# Nanobody changes against a Chitinophaga response regulator

The target was a response regulator transcription factor from Chitinophaga, possibly a single domain of it.

Target sequence: MKRILVIEDDLLMIHVVELIIQKEGHHADLAYNGKEAAMLLGTYDYDLVIADLKLPFPYLDDLSAQLRNQRARRPMPVILVLPAYFVMDSISSWFGMEAEEIIIRPFSPVELTSKIQALLN

Starting nanobody (VHH): QVQLVESGGGSVQAGGSLRLSCAASGYSLSDLAIGWFRQAPGKEREGVAALLPKYGLTYYADSVKGRFTVSLDNAKNTVYLQMNSLKPEDTALYYCAATKRRLIGSLKPEDYDYWGQGTQVTVSA

The site combined hydrophobic target residues (L80, L82, F86, M88, I91, W94, F95, I102, I104) with acidic ones (D89, E98, E100, E101) and the loop backbone around G96, M97 and A99. Numbering is sequential along each chain. All structures and shifts in binding came from computation, not experiment.

Each mutant was built on and compared with the current lead, initially the starting nanobody. Changes always refer to the binder; both chains had an I104.

## Y55G and I104T

Together, Y55G and I104T were strongly disfavored by the calculation. Binder Y55 in CDR2 had rested against target I102 and I104, while binder I104 in CDR3 had touched target L80 and formed backbone hydrogen bonds with G96 and M97. The mutant could not be placed reliably. Both changes removed nonpolar surface, so either could have been responsible.

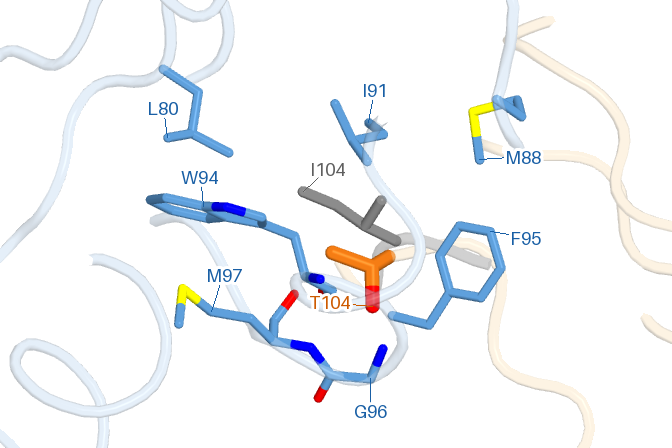
I104T overlaid on the earlier pose near target L80, G96 and M97, with the old side chain gray, the new one orange and target residues blue. Here and below, any dashes link polar atoms that lie close in one sampled model; the text goes by what most predictions agree on, which may be fewer bonds.

## I104F

I104F alone was predicted to be deleterious. Phenylalanine kept the position hydrophobic, but no dependable pose emerged. Its rigid ring may have fitted poorly where isoleucine had met target L80.

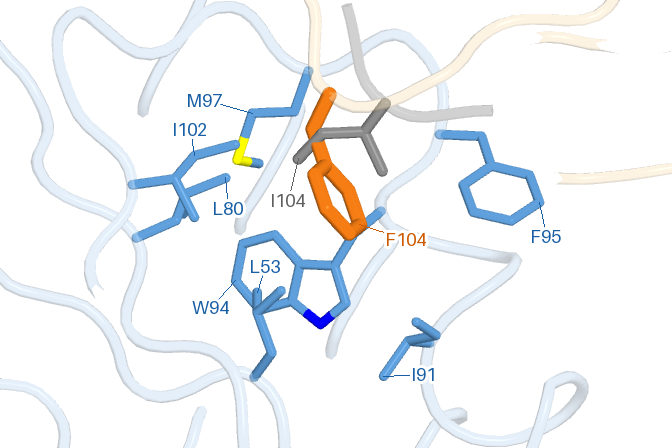
I104F among target L80, W94, F95 and I102.

## R102F

Predicted affinity fell sharply with R102F in CDR3. Binder R102 had hydrogen-bonded to the backbone of target A99 and E100. The new contacts were uncertain, but an uncharged ring plausibly suited this acidic stretch less than a flexible, positive side chain.

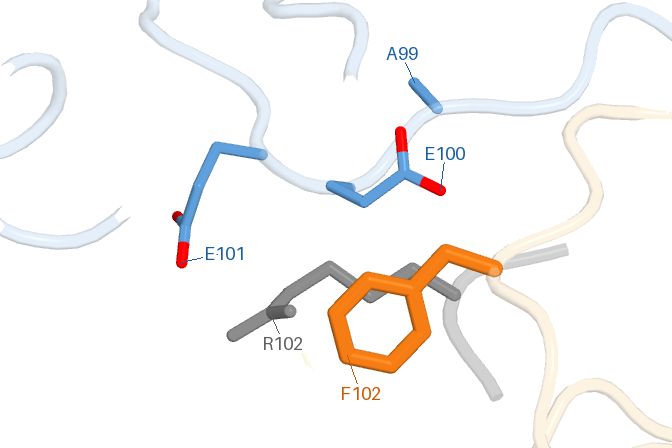
R102F beside target A99, E100 and E101.

## L57F and S106K

Combining L57F with S106K gave a large predicted loss. Binder L57 in CDR2 had nestled against target L82, F86 and M88, whereas S106 in CDR3 had only grazed target G96. Either larger side chain might have caused crowding, though there was no trustworthy pose to show it.

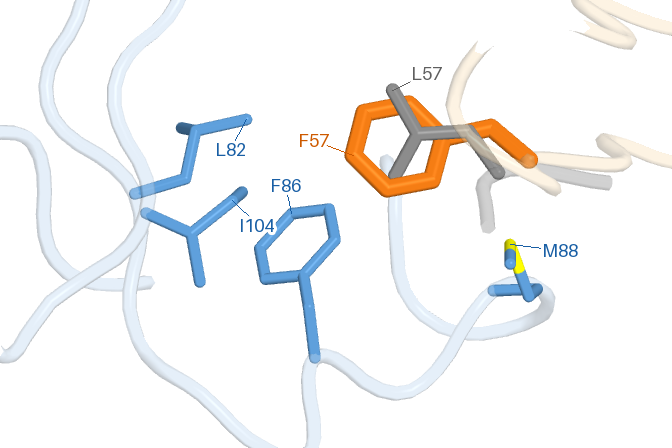
L57F near target L82, F86 and M88.

## L57F and Y59E

L57F paired with Y59E was predicted to diminish binding greatly. Binder Y59, also in CDR2, had lain against target M88 and F95, adjoining the patch under binder L57. The mutant's placement was unresolved. Glutamate may have been unwelcome near these nonpolar residues and target D89, but its effect was inseparable from that of L57F.

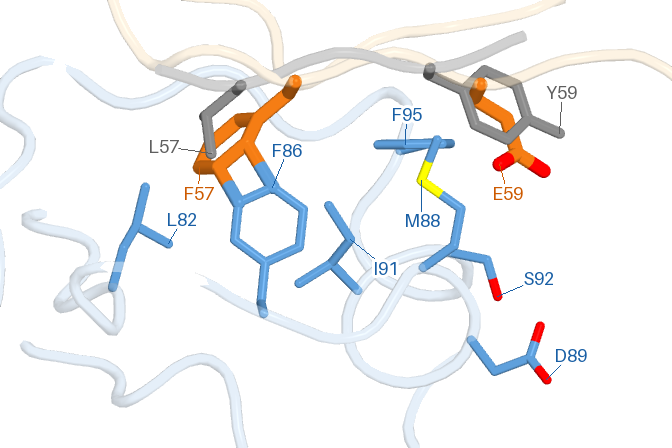
L57F and Y59E with target F86, M88, D89 and F95.

## T58I and R102W

The calculation heavily disfavored T58I with R102W. Binder T58 in CDR2 had made only glancing contact with target M88, while R102 had bonded to the target backbone. No clear binding mode remained. The resemblance to R102F suggested trouble with an aromatic residue here, without excluding T58I.

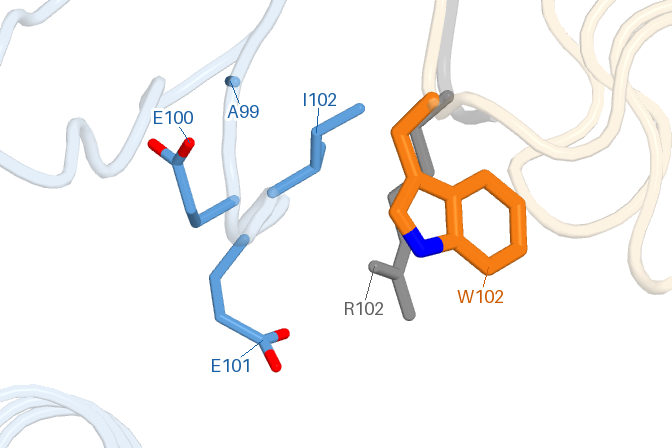
R102W beside target A99, E100, E101 and I102.

## Y55F and Y59D

Y55F with Y59D was predicted to be highly deleterious. One change removed a hydroxyl near target I102 and I104; the other replaced the ring against target M88 and F95 with a short acid. Lost packing or repulsion from target D89 may have contributed, but the pose was too uncertain to tell.

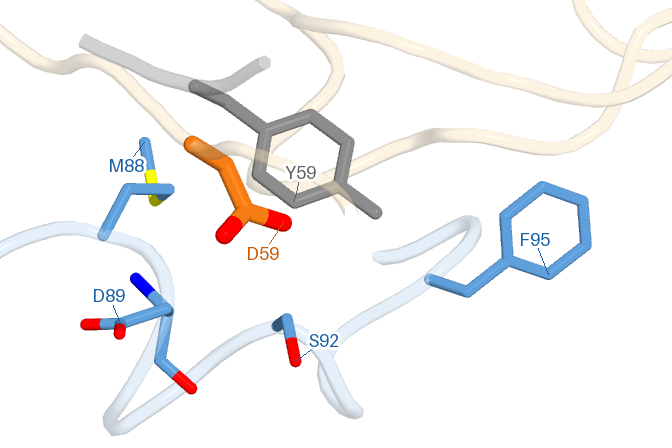
Y59D near target M88, D89 and F95.

## Y55F and Y59P

A predicted loss followed Y55F with Y59P. Proline removed the ring that had met target M88 and F95 and could have strained the binder backbone. The mutant lacked a reliable pose, and neither change was isolated.

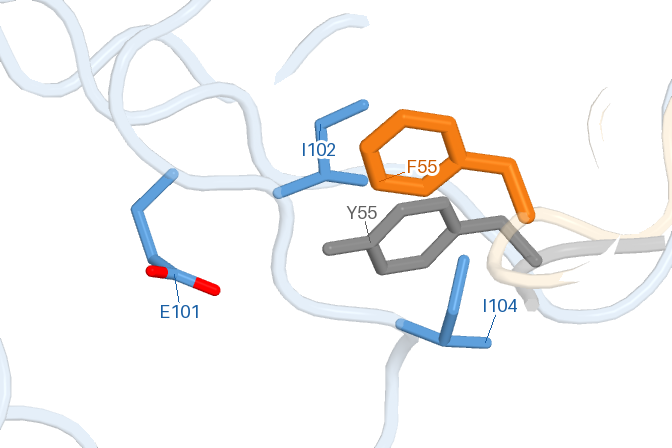
Y55F overlaid on the earlier pose near target E101, I102 and I104.

## R102V and G105R

With R102V and G105R, predicted affinity dropped steeply. Valine removed the positive charge near target E100, while arginine added bulk in CDR3 where glycine had skimmed target M88, F95 and G96. Either might have unsettled the binder loop, whose new contacts could not be assigned.

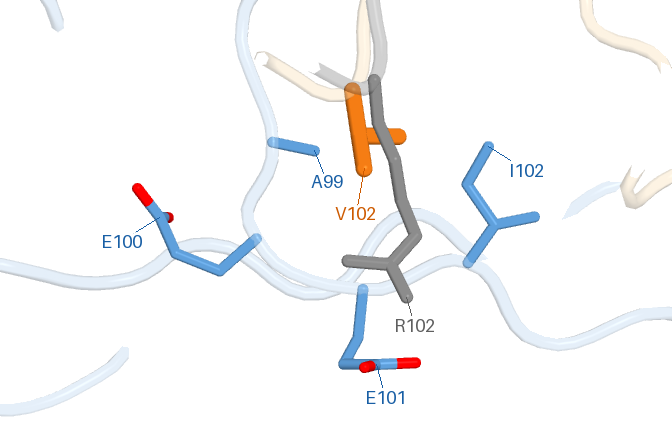
R102V beside target A99, E100, E101 and I102.

## R102K and K108G

R102K with K108G produced a large predicted gain, and this mutant became the current lead. Binder K102 kept the hydrogen bonds to target A99 and E100, packed against E101 and I102, and formed a salt bridge with E101. Lysine's nonpolar stem and charged tip appeared to suit this mixed surface.

Binder position 108 in CDR3 had no persistent target contact before or after, but glycine could have altered the loop, so the credit remained undivided. Elsewhere, binder I104 gained contact with target W94 while losing L80 and its hydrogen bond to M97, and binder L57 lost target L82.

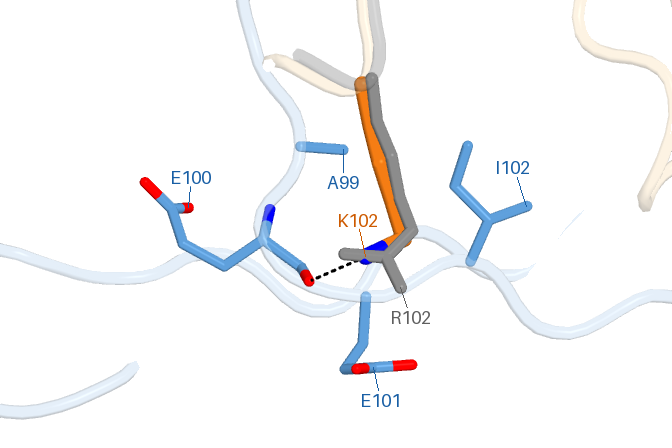
R102K beside target A99, E100, E101 and I102.

## I104H and G105V

Against the new lead, I104H with G105V was strongly disfavored by the calculation. Binder I104 had sat against target W94, F95 and I102, with G105 brushing target M88 and F95. No convincing pose was found. A polar ring in hydrophobic surroundings, or the loss of glycine's small size and flexibility, could have explained the result.

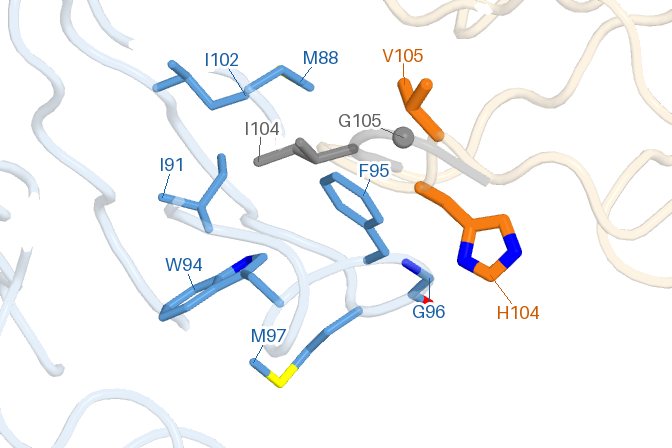
I104H and G105V overlaid on the earlier pose near target M88, W94, F95 and I102.

## I104Y

I104Y was predicted to diminish binding severely. Although its placement was uncertain, tyrosine may have been too bulky to lie against target W94, F95 and I102 while preserving the backbone bond to G96. This agreed with the earlier phenylalanine result.

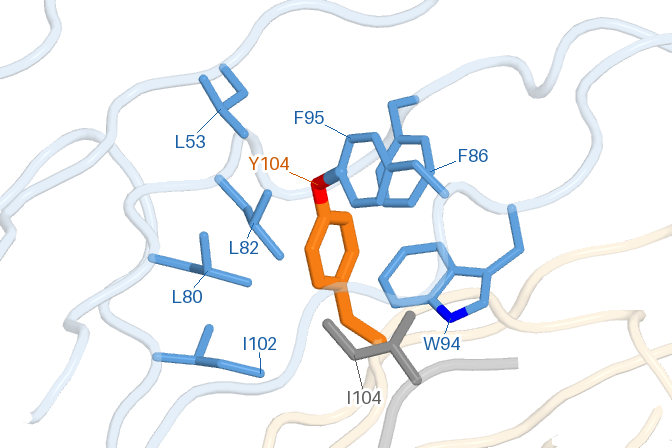
I104Y among target L80, W94, F95 and I102.

## R101F

A large predicted loss came with R101F in CDR3. Binder R101 had leaned on target E98, with a salt bridge as well in the starting design. The mutant yielded no reliable contacts, but phenylalanine presumably forfeited that charge complementarity.

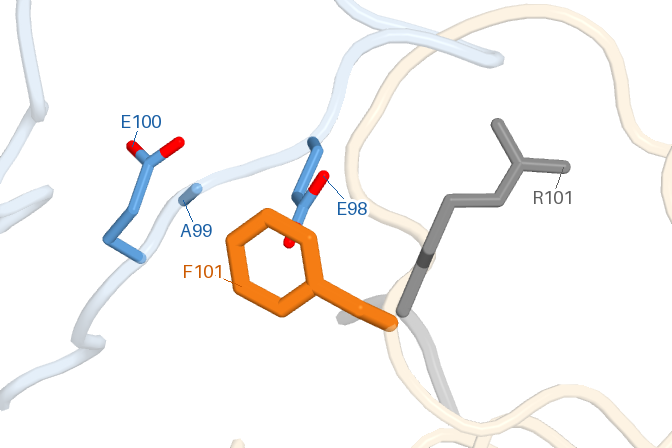
R101F overlaid on the earlier pose near target E98, A99 and E100.

## Y55F

On its own, Y55F was predicted to be strongly deleterious. Only a hydroxyl was removed, yet the complex could no longer be modelled with confidence. Tyrosine's packing against target I102 and I104 did not explain this sensitivity.

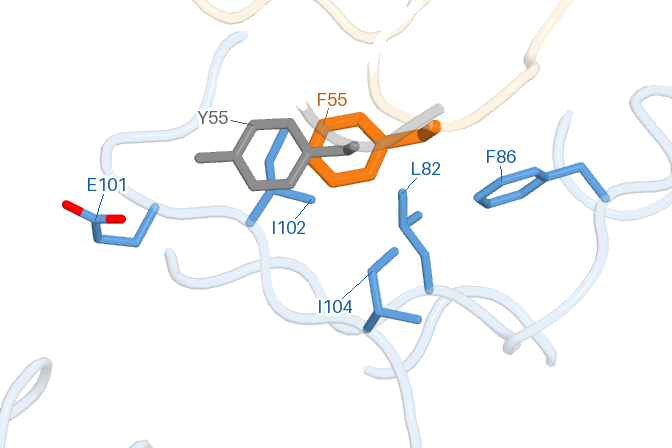
Y55F near target F86, E101, I102 and I104.

## S28T and Y59R

Predicted affinity rose with S28T and Y59R, and both were carried into the current lead. Binder position 28 in CDR1 made no lasting target contact in either form. Binder R59 stayed against target F95 but lost M88. Its charge may have suited nearby target D89, although no salt bridge appeared there and neither change was tested alone.

Meanwhile, binder R101 regained its salt bridge with target E98. Binder I104 recovered target L80 and the backbone bond to M97, giving up F95 and I102.

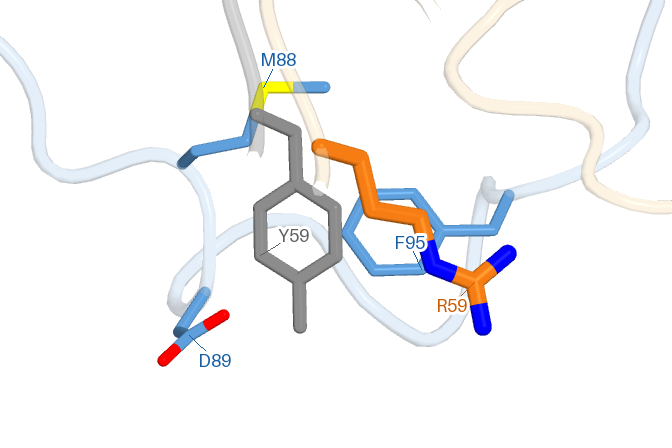
Y59R near target M88, D89 and F95.

## L103I

L103I in CDR3 was predicted to boost binding and was kept. Leucine had rested on target E98, whereas isoleucine lay against G96; binder K102 also stopped packing against target E101. Branching closer to the backbone may have fitted the target loop better.

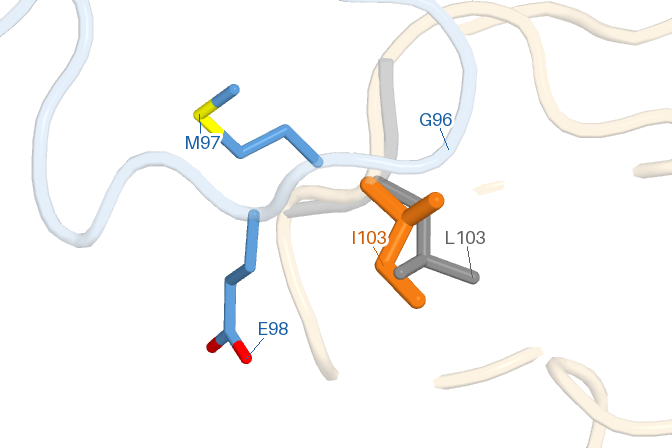
L103I beside target G96, M97 and E98.

## S28T, Y59R, R102K, L103I and K108G combined

The best design carried these five changes and was strongly favored by the calculation over the start.

Final sequence: QVQLVESGGGSVQAGGSLRLSCAASGYTLSDLAIGWFRQAPGKEREGVAALLPKYGLTRYADSVKGRFTVSLDNAKNTVYLQMNSLKPEDTALYYCAATKRKIIGSLGPEDYDYWGQGTQVTVSA

Its interface was modelled with confidence, though some contacts differed from earlier comparisons. Binder L57 again touched target L82, and R59 reached target M88. The salt bridge from binder K102 to target E101 and the packing of binder I104 on target L80 were absent, so these were less certain features.

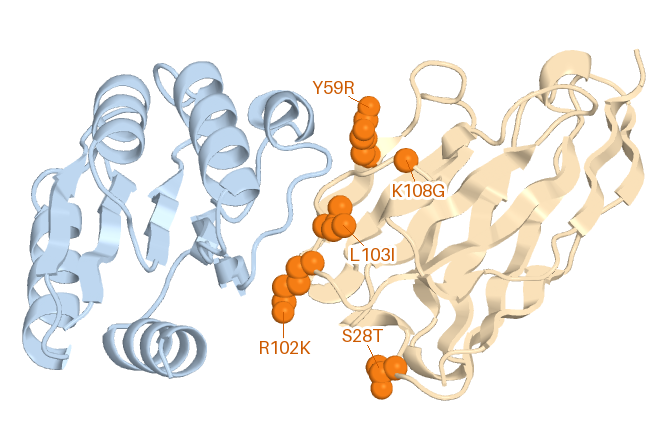
The final complex, with the target pale blue, the binder pale orange and the changed side chains as orange spheres.

## What the predictions favored

In CDR2, the predictions favored covering the target's hydrophobic surface: tyrosine at 55 against target I102 and I104, leucine at 57 against L82, F86 and M88, and arginine at 59 against M88 and F95. Framework K65, never varied, formed a salt bridge with target D89.

In CDR3, they favored positive side chains along the acidic loop, with arginine at 101 pairing with target E98 and lysine at 102 touching target I102 and bonding to the A99 backbone. Isoleucines followed at 103, against target G96, and at 104, whose backbone bonded to target G96 and M97.

The clearest things to avoid were aromatic replacements at binder 101, 102 and 104, and removal of the Y55 hydroxyl. Acids or proline at 59, phenylalanine at 57, threonine at 104 and larger residues at 105 or 106 were disfavored only in pairs. The support for R59, K102, T28 and G108 likewise rested on paired changes.